# Fitting a minibinder to MMS19

How does a small protein grip a surface that mixes oily side chains with charged ones? Covering nonpolar groups releases ordered water, but covering a charge strips away water that a polar partner must replace. That is the problem posed by this largely helical site on the MMS19 nucleotide excision repair protein from Eurotiomycetes.

Target sequence: MASSDTRDYILAVESNKDGALQIAQDTAKKLQARQTTLIEVVQSLGEYINDEDDKIRARAVSYLTAIISSLPPTFLSRQQIDVLCDFLCARIEDGGAIEGLSNLQSLDRFTNNMAQAVVKAVIDHFSDLQSRTQGARYKVLQLLNEMMQNHRKGKQIASATWEISRWWELQQWLEGRKTPETSC

Starting minibinder, 89 residues in three helices: MSEFEGLSEEERRKKIEELKDKAMVQYLRLLKGLLSESEEEKEEARRRNGEAYREIVEELSELFGSREKALEFLREVQREMQRGFYSSQ

All structures here are computed models, and all binding outcomes are predictions rather than measurements. Each step mutates the best design so far, and only improvements carry forward. Mutations always belong to the binder, and residues numbered above 89 always belong to the target.

## Step 1: p.Asp21Asn and p.Tyr53Asn

Problem: After p.Asp21Asn and p.Tyr53Asn, does predicted binding go down?

Solution: Yes, it goes far down. In helix 1, Asp21 forms a salt bridge with target Arg137. In helix 2, Tyr53 lies against Trp168, Gln171, Gln172 and Glu175, hydrogen-bonding to Gln172. The variant cannot be placed reliably, and the lost charge, the lost ring or both may be responsible.

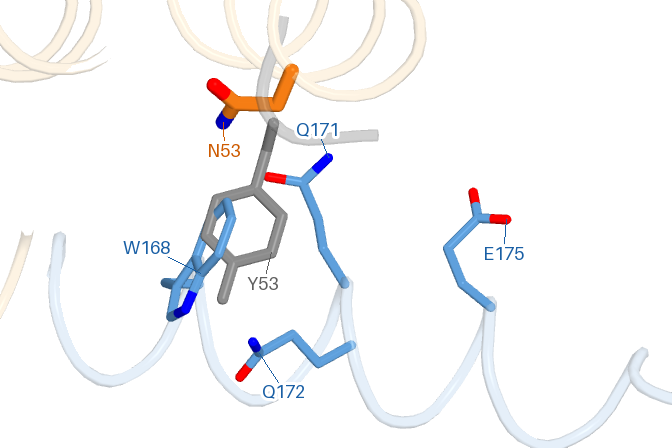
Binder p.Tyr53Asn (old side chain gray, new orange) beside target Trp168, Gln171, Gln172 and Glu175 (blue). Throughout, dashed lines are the polar contacts of just the one model drawn; the text counts only contacts that most of the models share.

## Step 2: p.Glu17Gln

Problem: Does p.Glu17Gln strengthen predicted binding?

Solution: No, it stays about the same, so Glu17 remains. This helix 1 glutamate hydrogen-bonds to target Gln134, which glutamine only grazes. Small contact gains and losses elsewhere may cancel.

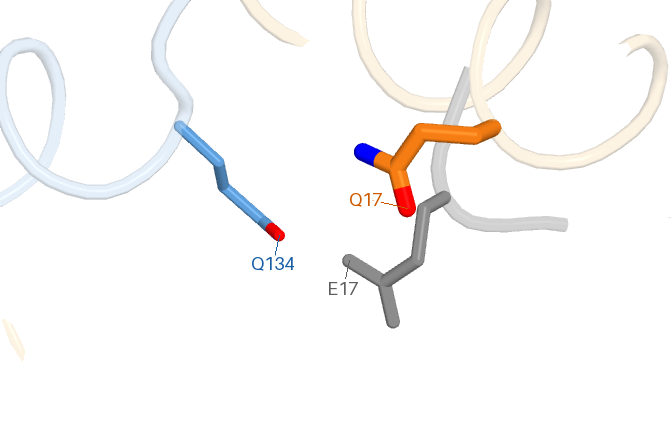
Binder p.Glu17Gln beside target Gln134.

## Step 3: p.Leu30Ile

Problem: Does p.Leu30Ile bring stronger modelled binding than the best design so far?

Solution: No, modelled binding weakens. Both isomers reach from helix 1 to target Ile164 and Trp167, but binder Asn49 loses its hydrogen bond to Trp167. Isoleucine branches nearer the backbone, which may disturb the local fit.

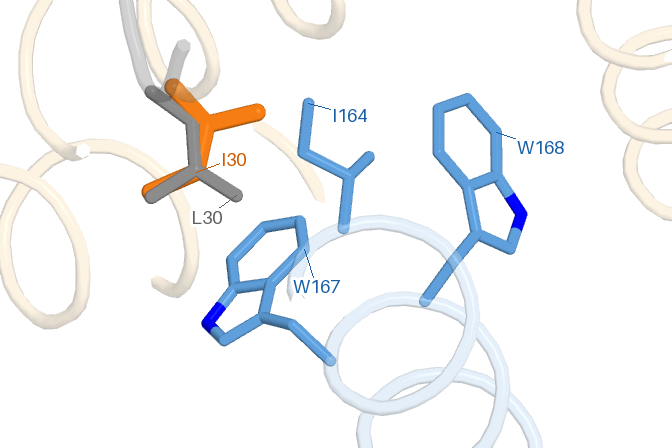
Binder p.Leu30Ile with target Ile164, Trp167 and Trp168.

## Step 4: p.Leu35Val

Problem: Is the p.Leu35Val variant a predicted improvement?

Solution: No, it is a step backward. Leu35, at the end of helix 1, touches target Gln156, Ile157 and Ala160. Valine keeps only Ile157, so it is probably too short.

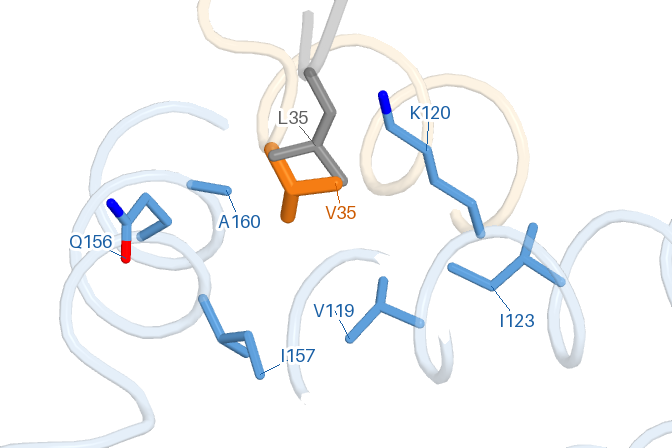
Binder p.Leu35Val near target Gln156, Ile157 and Ala160.

## Step 5: p.Asn49Ala and p.Leu71Arg

Problem: Could you say whether p.Asn49Ala with p.Leu71Arg is favourable for binding?

Solution: No, the prediction is unfavourable. In helix 2, alanine still touches target Trp167 but gives up Asn49's hydrogen bonds to Trp167 and Trp168. In helix 3, Leu71 rests on Gln172 and Glu175, whereas arginine lies along Glu175 and Gly176 and bonds to the Gln172 backbone. Either change could carry the cost.

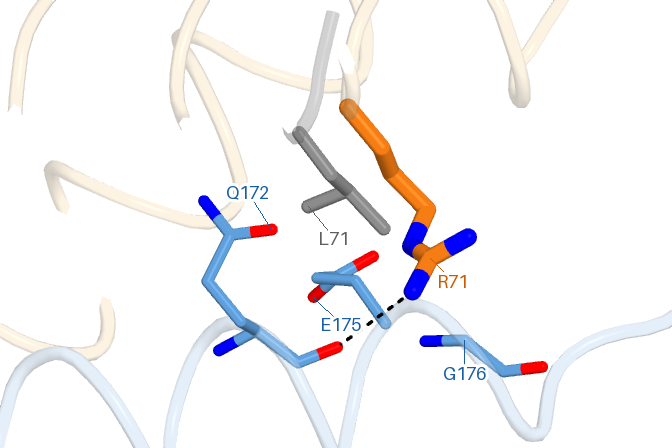
Binder p.Leu71Arg with target Gln172, Glu175 and Gly176.

## Step 6: p.Leu35His and p.Ser36Tyr

Problem: After p.Leu35His and p.Ser36Tyr, does computed binding go down?

Solution: Yes, it goes down. Histidine keeps target Ile157 and Ala160 but loses Gln156. Loop residue Ser36 has no lasting partner, and tyrosine merely brushes Val119, Lys120 and Ile123, perhaps too little to offset a more polar residue at position 35.

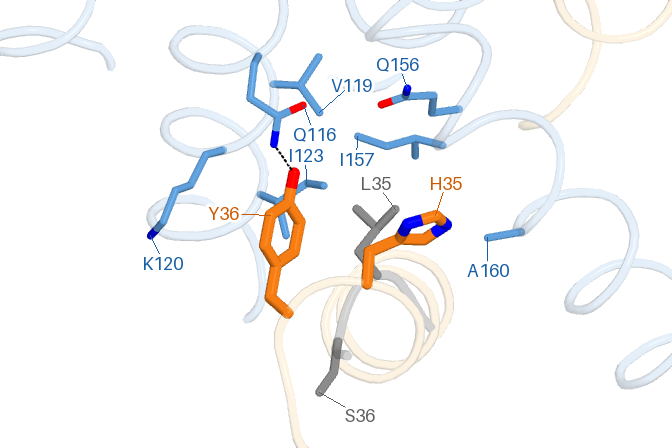
Binder p.Leu35His and p.Ser36Tyr near target Val119, Lys120, Ile123, Gln156, Ile157 and Ala160.

## Step 7: p.Lys22Glu

Problem: Does p.Lys22Glu strengthen predicted binding?

Solution: Yes, it does, and the mutation is kept. Lys22 in helix 1 makes no stable target contact, and glutamate only skims Leu129, so direct contact explains little. Binder Val25 and Arg29 now meet target Ser127, while some other contacts lapse. The reversed charge may suit a region bearing target Arg132 and Arg137.

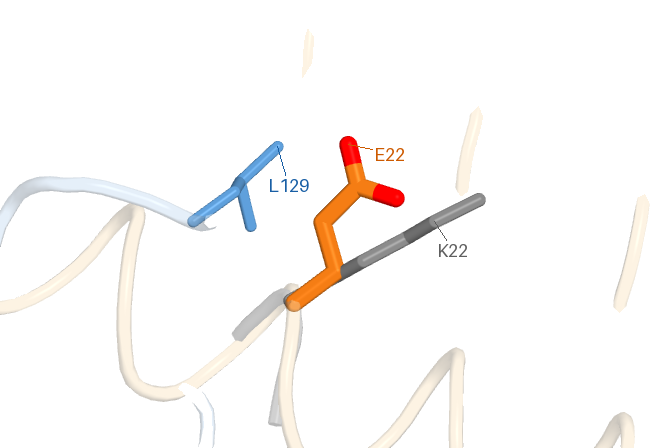
Binder p.Lys22Glu beside target Leu129.

## Step 8: p.Leu30Val and p.Leu35Glu

Problem: Do p.Leu30Val and p.Leu35Glu bring about stronger binding?

Solution: No, predicted binding weakens greatly. Leu30 covers target Ile164 and Trp167, and Leu35 covers Gln156 and Ile157. Shrinking one and charging the other plausibly undermines this largely nonpolar contact, though no trustworthy arrangement emerges to inspect.

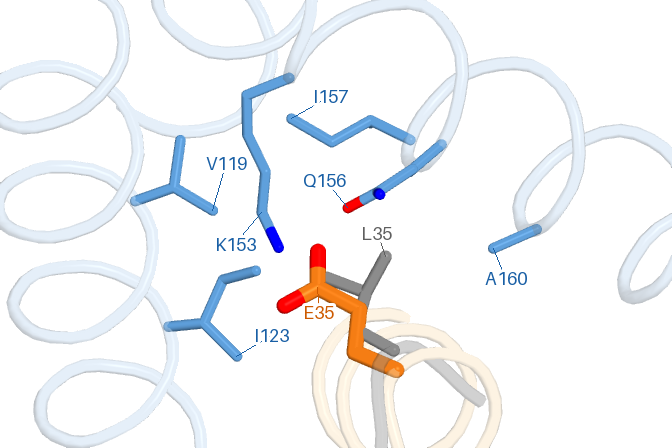
Binder p.Leu35Glu, overlaid on the earlier design's pose, near target Gln156, Ile157 and Ala160.

## Step 9: p.Tyr27Arg and p.Leu34Phe

Problem: Is p.Tyr27Arg with p.Leu34Phe a predicted improvement?

Solution: No, it is a large step backward. Both helix 1 positions keep their target partners: Ile164 and Trp168 for residue 27, Glu163 and Ile164 for residue 34. Arginine even adds a hydrogen bond to Ser165. Burying its charge or accommodating the phenyl ring may be costly, but the contacts do not settle it.

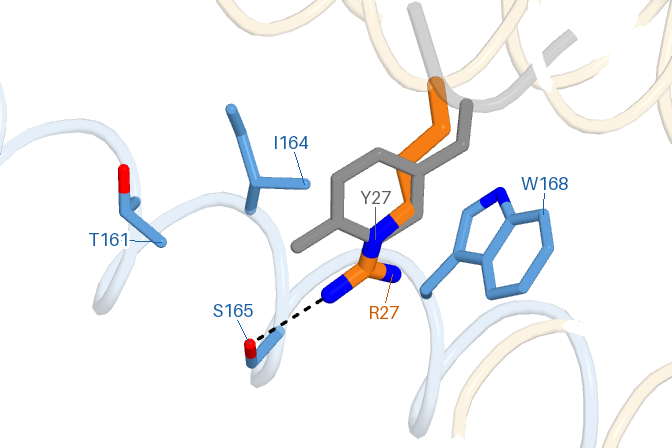
Binder p.Tyr27Arg with target Thr161, Ile164, Ser165 and Trp168.

## Step 10: p.Tyr27Arg and p.Arg75His

Problem: Would you call p.Tyr27Arg with p.Arg75His favourable?

Solution: No, the prediction is strongly unfavourable. The pair replaces the ring against target Ile164 and Trp168 and the helix 3 arginine that hydrogen-bonds to Gln172, leaving the binder's placement uncertain. Suspicion falls on Arg27 again, although it has not been tested alone.

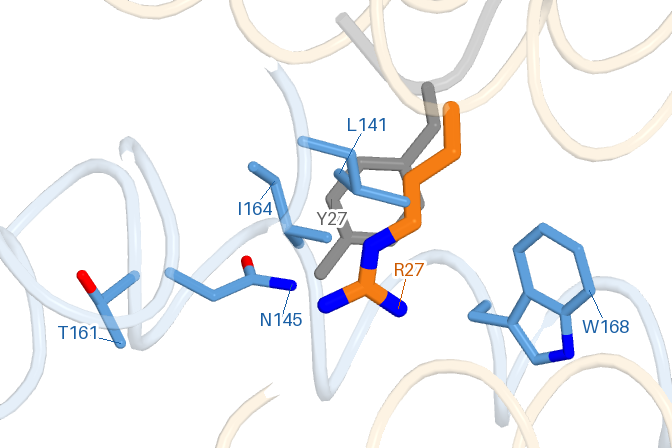
Binder p.Tyr27Arg near target Leu141, Ile164 and Trp168.

## Step 11: p.Leu28Phe and p.Gly84Pro

Problem: After p.Leu28Phe and p.Gly84Pro, does modelled binding go down?

Solution: No, it goes up instead, and both are kept. Leu28 in helix 1 meets target Phe126, Ser127 and Arg137; phenylalanine extends that reach to nonpolar Val140 and Leu141. Gly84 in helix 3 hardly reaches the target, whereas proline sits against Leu141 and Gln142, with a backbone hydrogen bond to Asn145. Both plausibly bury more surface, so neither takes sole credit.

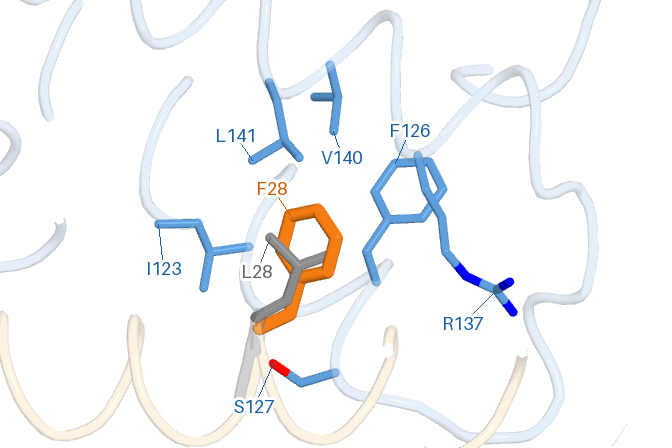
Binder p.Leu28Phe among target Phe126, Ser127, Arg137, Val140 and Leu141.

## Step 12: p.Met24Asn and p.Leu30Tyr

Problem: Do p.Met24Asn and p.Leu30Tyr strengthen predicted binding?

Solution: No, it gets much weaker. Met24 in helix 1 lies against target Gln134, Arg137 and Tyr138, while asparagine finds no consistent partner. Tyr30 leaves Ile164 and Trp167 for target Ile39 as the binder docks differently, suggesting that the original fit is spoiled.

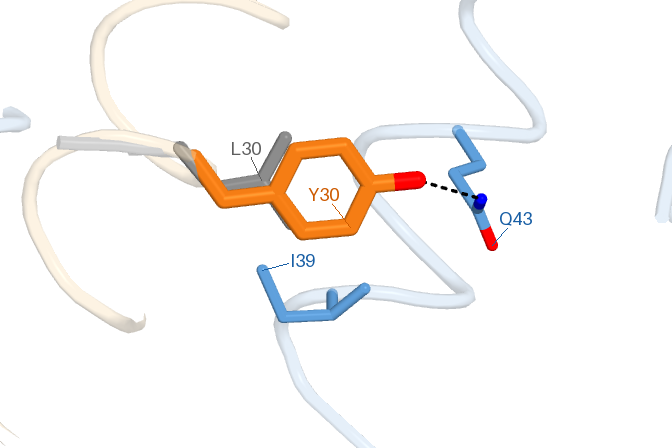
Binder p.Leu30Tyr near target Ile39 and Gln43, with the old binder overlaid on the new pose.

## Step 13: p.Leu71Arg and p.Gln82Phe

Problem: Do p.Leu71Arg and p.Gln82Phe bring about stronger binding?

Solution: No, computed binding weakens sharply. Arg71 keeps target Glu175 but loses Gln172. Further along helix 3, Phe82 trades glutamine's hydrogen bond to the Thr161 backbone for contact with Thr161, Ile164 and Ser165. Helix 1 also loses contacts with Gln134, so the added bulk may shift the binder.

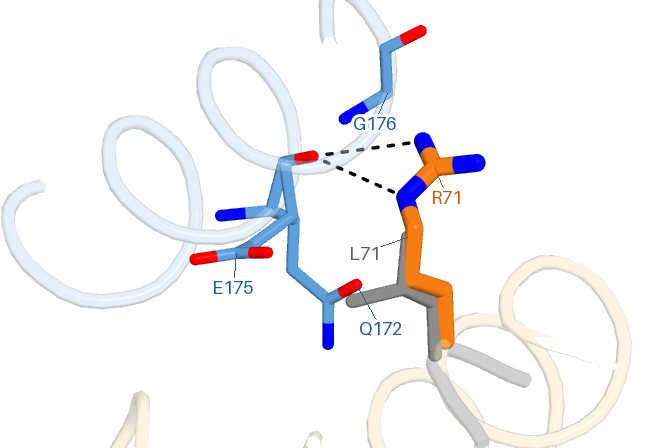
Binder p.Leu71Arg beside target Gln172, Glu175 and Gly176.

## Step 14: p.Leu34Phe

Problem: Is p.Leu34Phe alone an improvement over the best design so far?

Solution: No, it is a large predicted setback. The ring keeps target Glu163 and Ile164 and adds Ala160. Yet along helix 1, binder Lys20 leaves Gln134, Asp21 no longer rests against Arg137, and Arg29 loses its bond to the Ser127 backbone. In this sequence, a local gain seems to cost distant contacts.

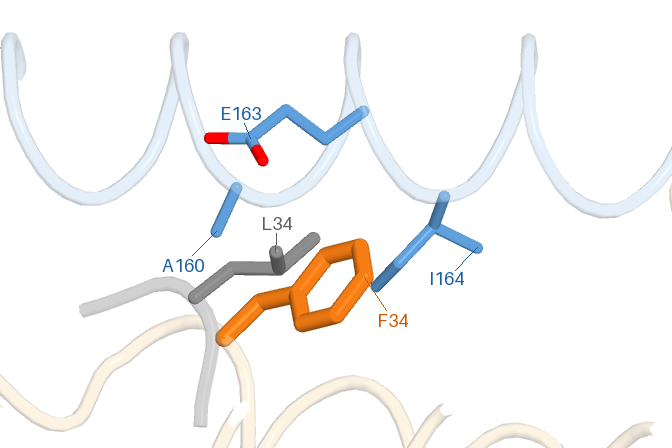
Binder p.Leu34Phe with target Ala160, Glu163 and Ile164.

## Step 15: p.Tyr27Met and p.Leu35Lys

Problem: Could you say whether p.Tyr27Met with p.Leu35Lys is favourable?

Solution: No, it is predicted to be very unfavourable. Methionine removes the ring beside target Ile164 and Trp168, and lysine puts a charge where leucine meets Gln156, Ile157 and Ala160. Either could hurt, but the modelled complex is too uncertain to show how.

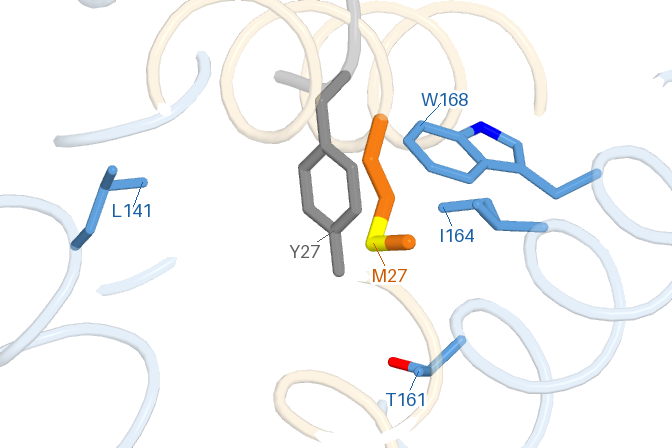
Binder p.Tyr27Met near target Leu141, Thr161, Ile164 and Trp168.

## Step 16: p.Met24Glu and p.Leu34Phe

Problem: After p.Met24Glu and p.Leu34Phe, does predicted binding go down?

Solution: No, it goes up, and both are kept. Glu24 gives up methionine's contacts with target Gln134 and Tyr138 but forms a salt bridge with Arg137. Phe34 again adds Ala160. Only Glu24 separates this variant from step 14, so it accounts for the recovery, probably through charge pairing. Whether Phe34 helps alongside it is untested.

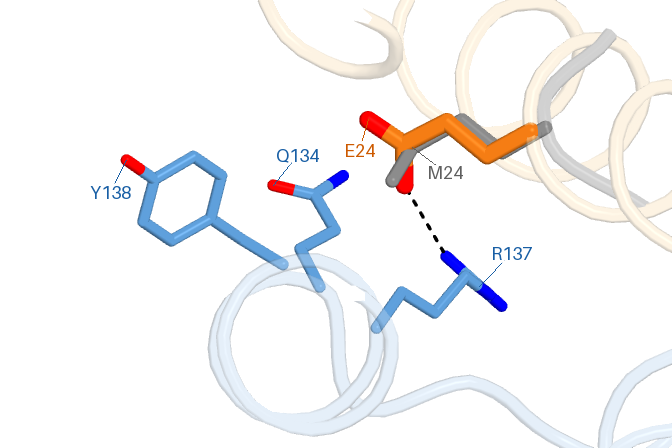
Binder p.Met24Glu with target Gln134, Arg137 and Tyr138.

## The resulting design

The overall best carries p.Lys22Glu, p.Met24Glu, p.Leu28Phe, p.Leu34Phe and p.Gly84Pro. It is predicted to bind far better than the start, with a confidently modelled interface.

Final sequence: MSEFEGLSEEERRKKIEELKDEAEVQYFRLLKGFLSESEEEKEEARRRNGEAYREIVEELSELFGSREKALEFLREVQREMQRPFYSSQ

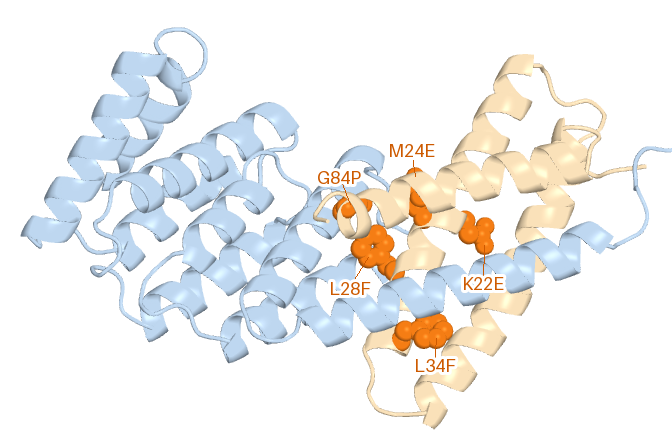
The final complex, with the target pale blue, the binder pale orange and the changed side chains as orange spheres.

## What does this target want?

The predictions favour a nonpolar face on binder helix 1. Tyr27, Leu30, Leu31 and Phe34 surround target Ile164, and Leu35 reaches Ile157. Leucine outperforms isoleucine at position 30 and valine at position 35. Phe28 and Pro84, favoured as a pair, cover target Leu141.

Around that face, the models favour matched polar groups: acidic binder residues at 21 and 24 facing target Arg137, with glutamate nearby at 22. Binder Asn49, Tyr53, Leu71 and Arg75 hold the target stretch from Trp167 to Glu175 through hydrogen bonds and close packing.

The predictions discourage charges at binder positions 27, 35 and 71, although that evidence comes entirely from paired mutations. They also discourage enlarging residue 34 by itself: phenylalanine there appears in an improved design only when glutamate occupies position 24.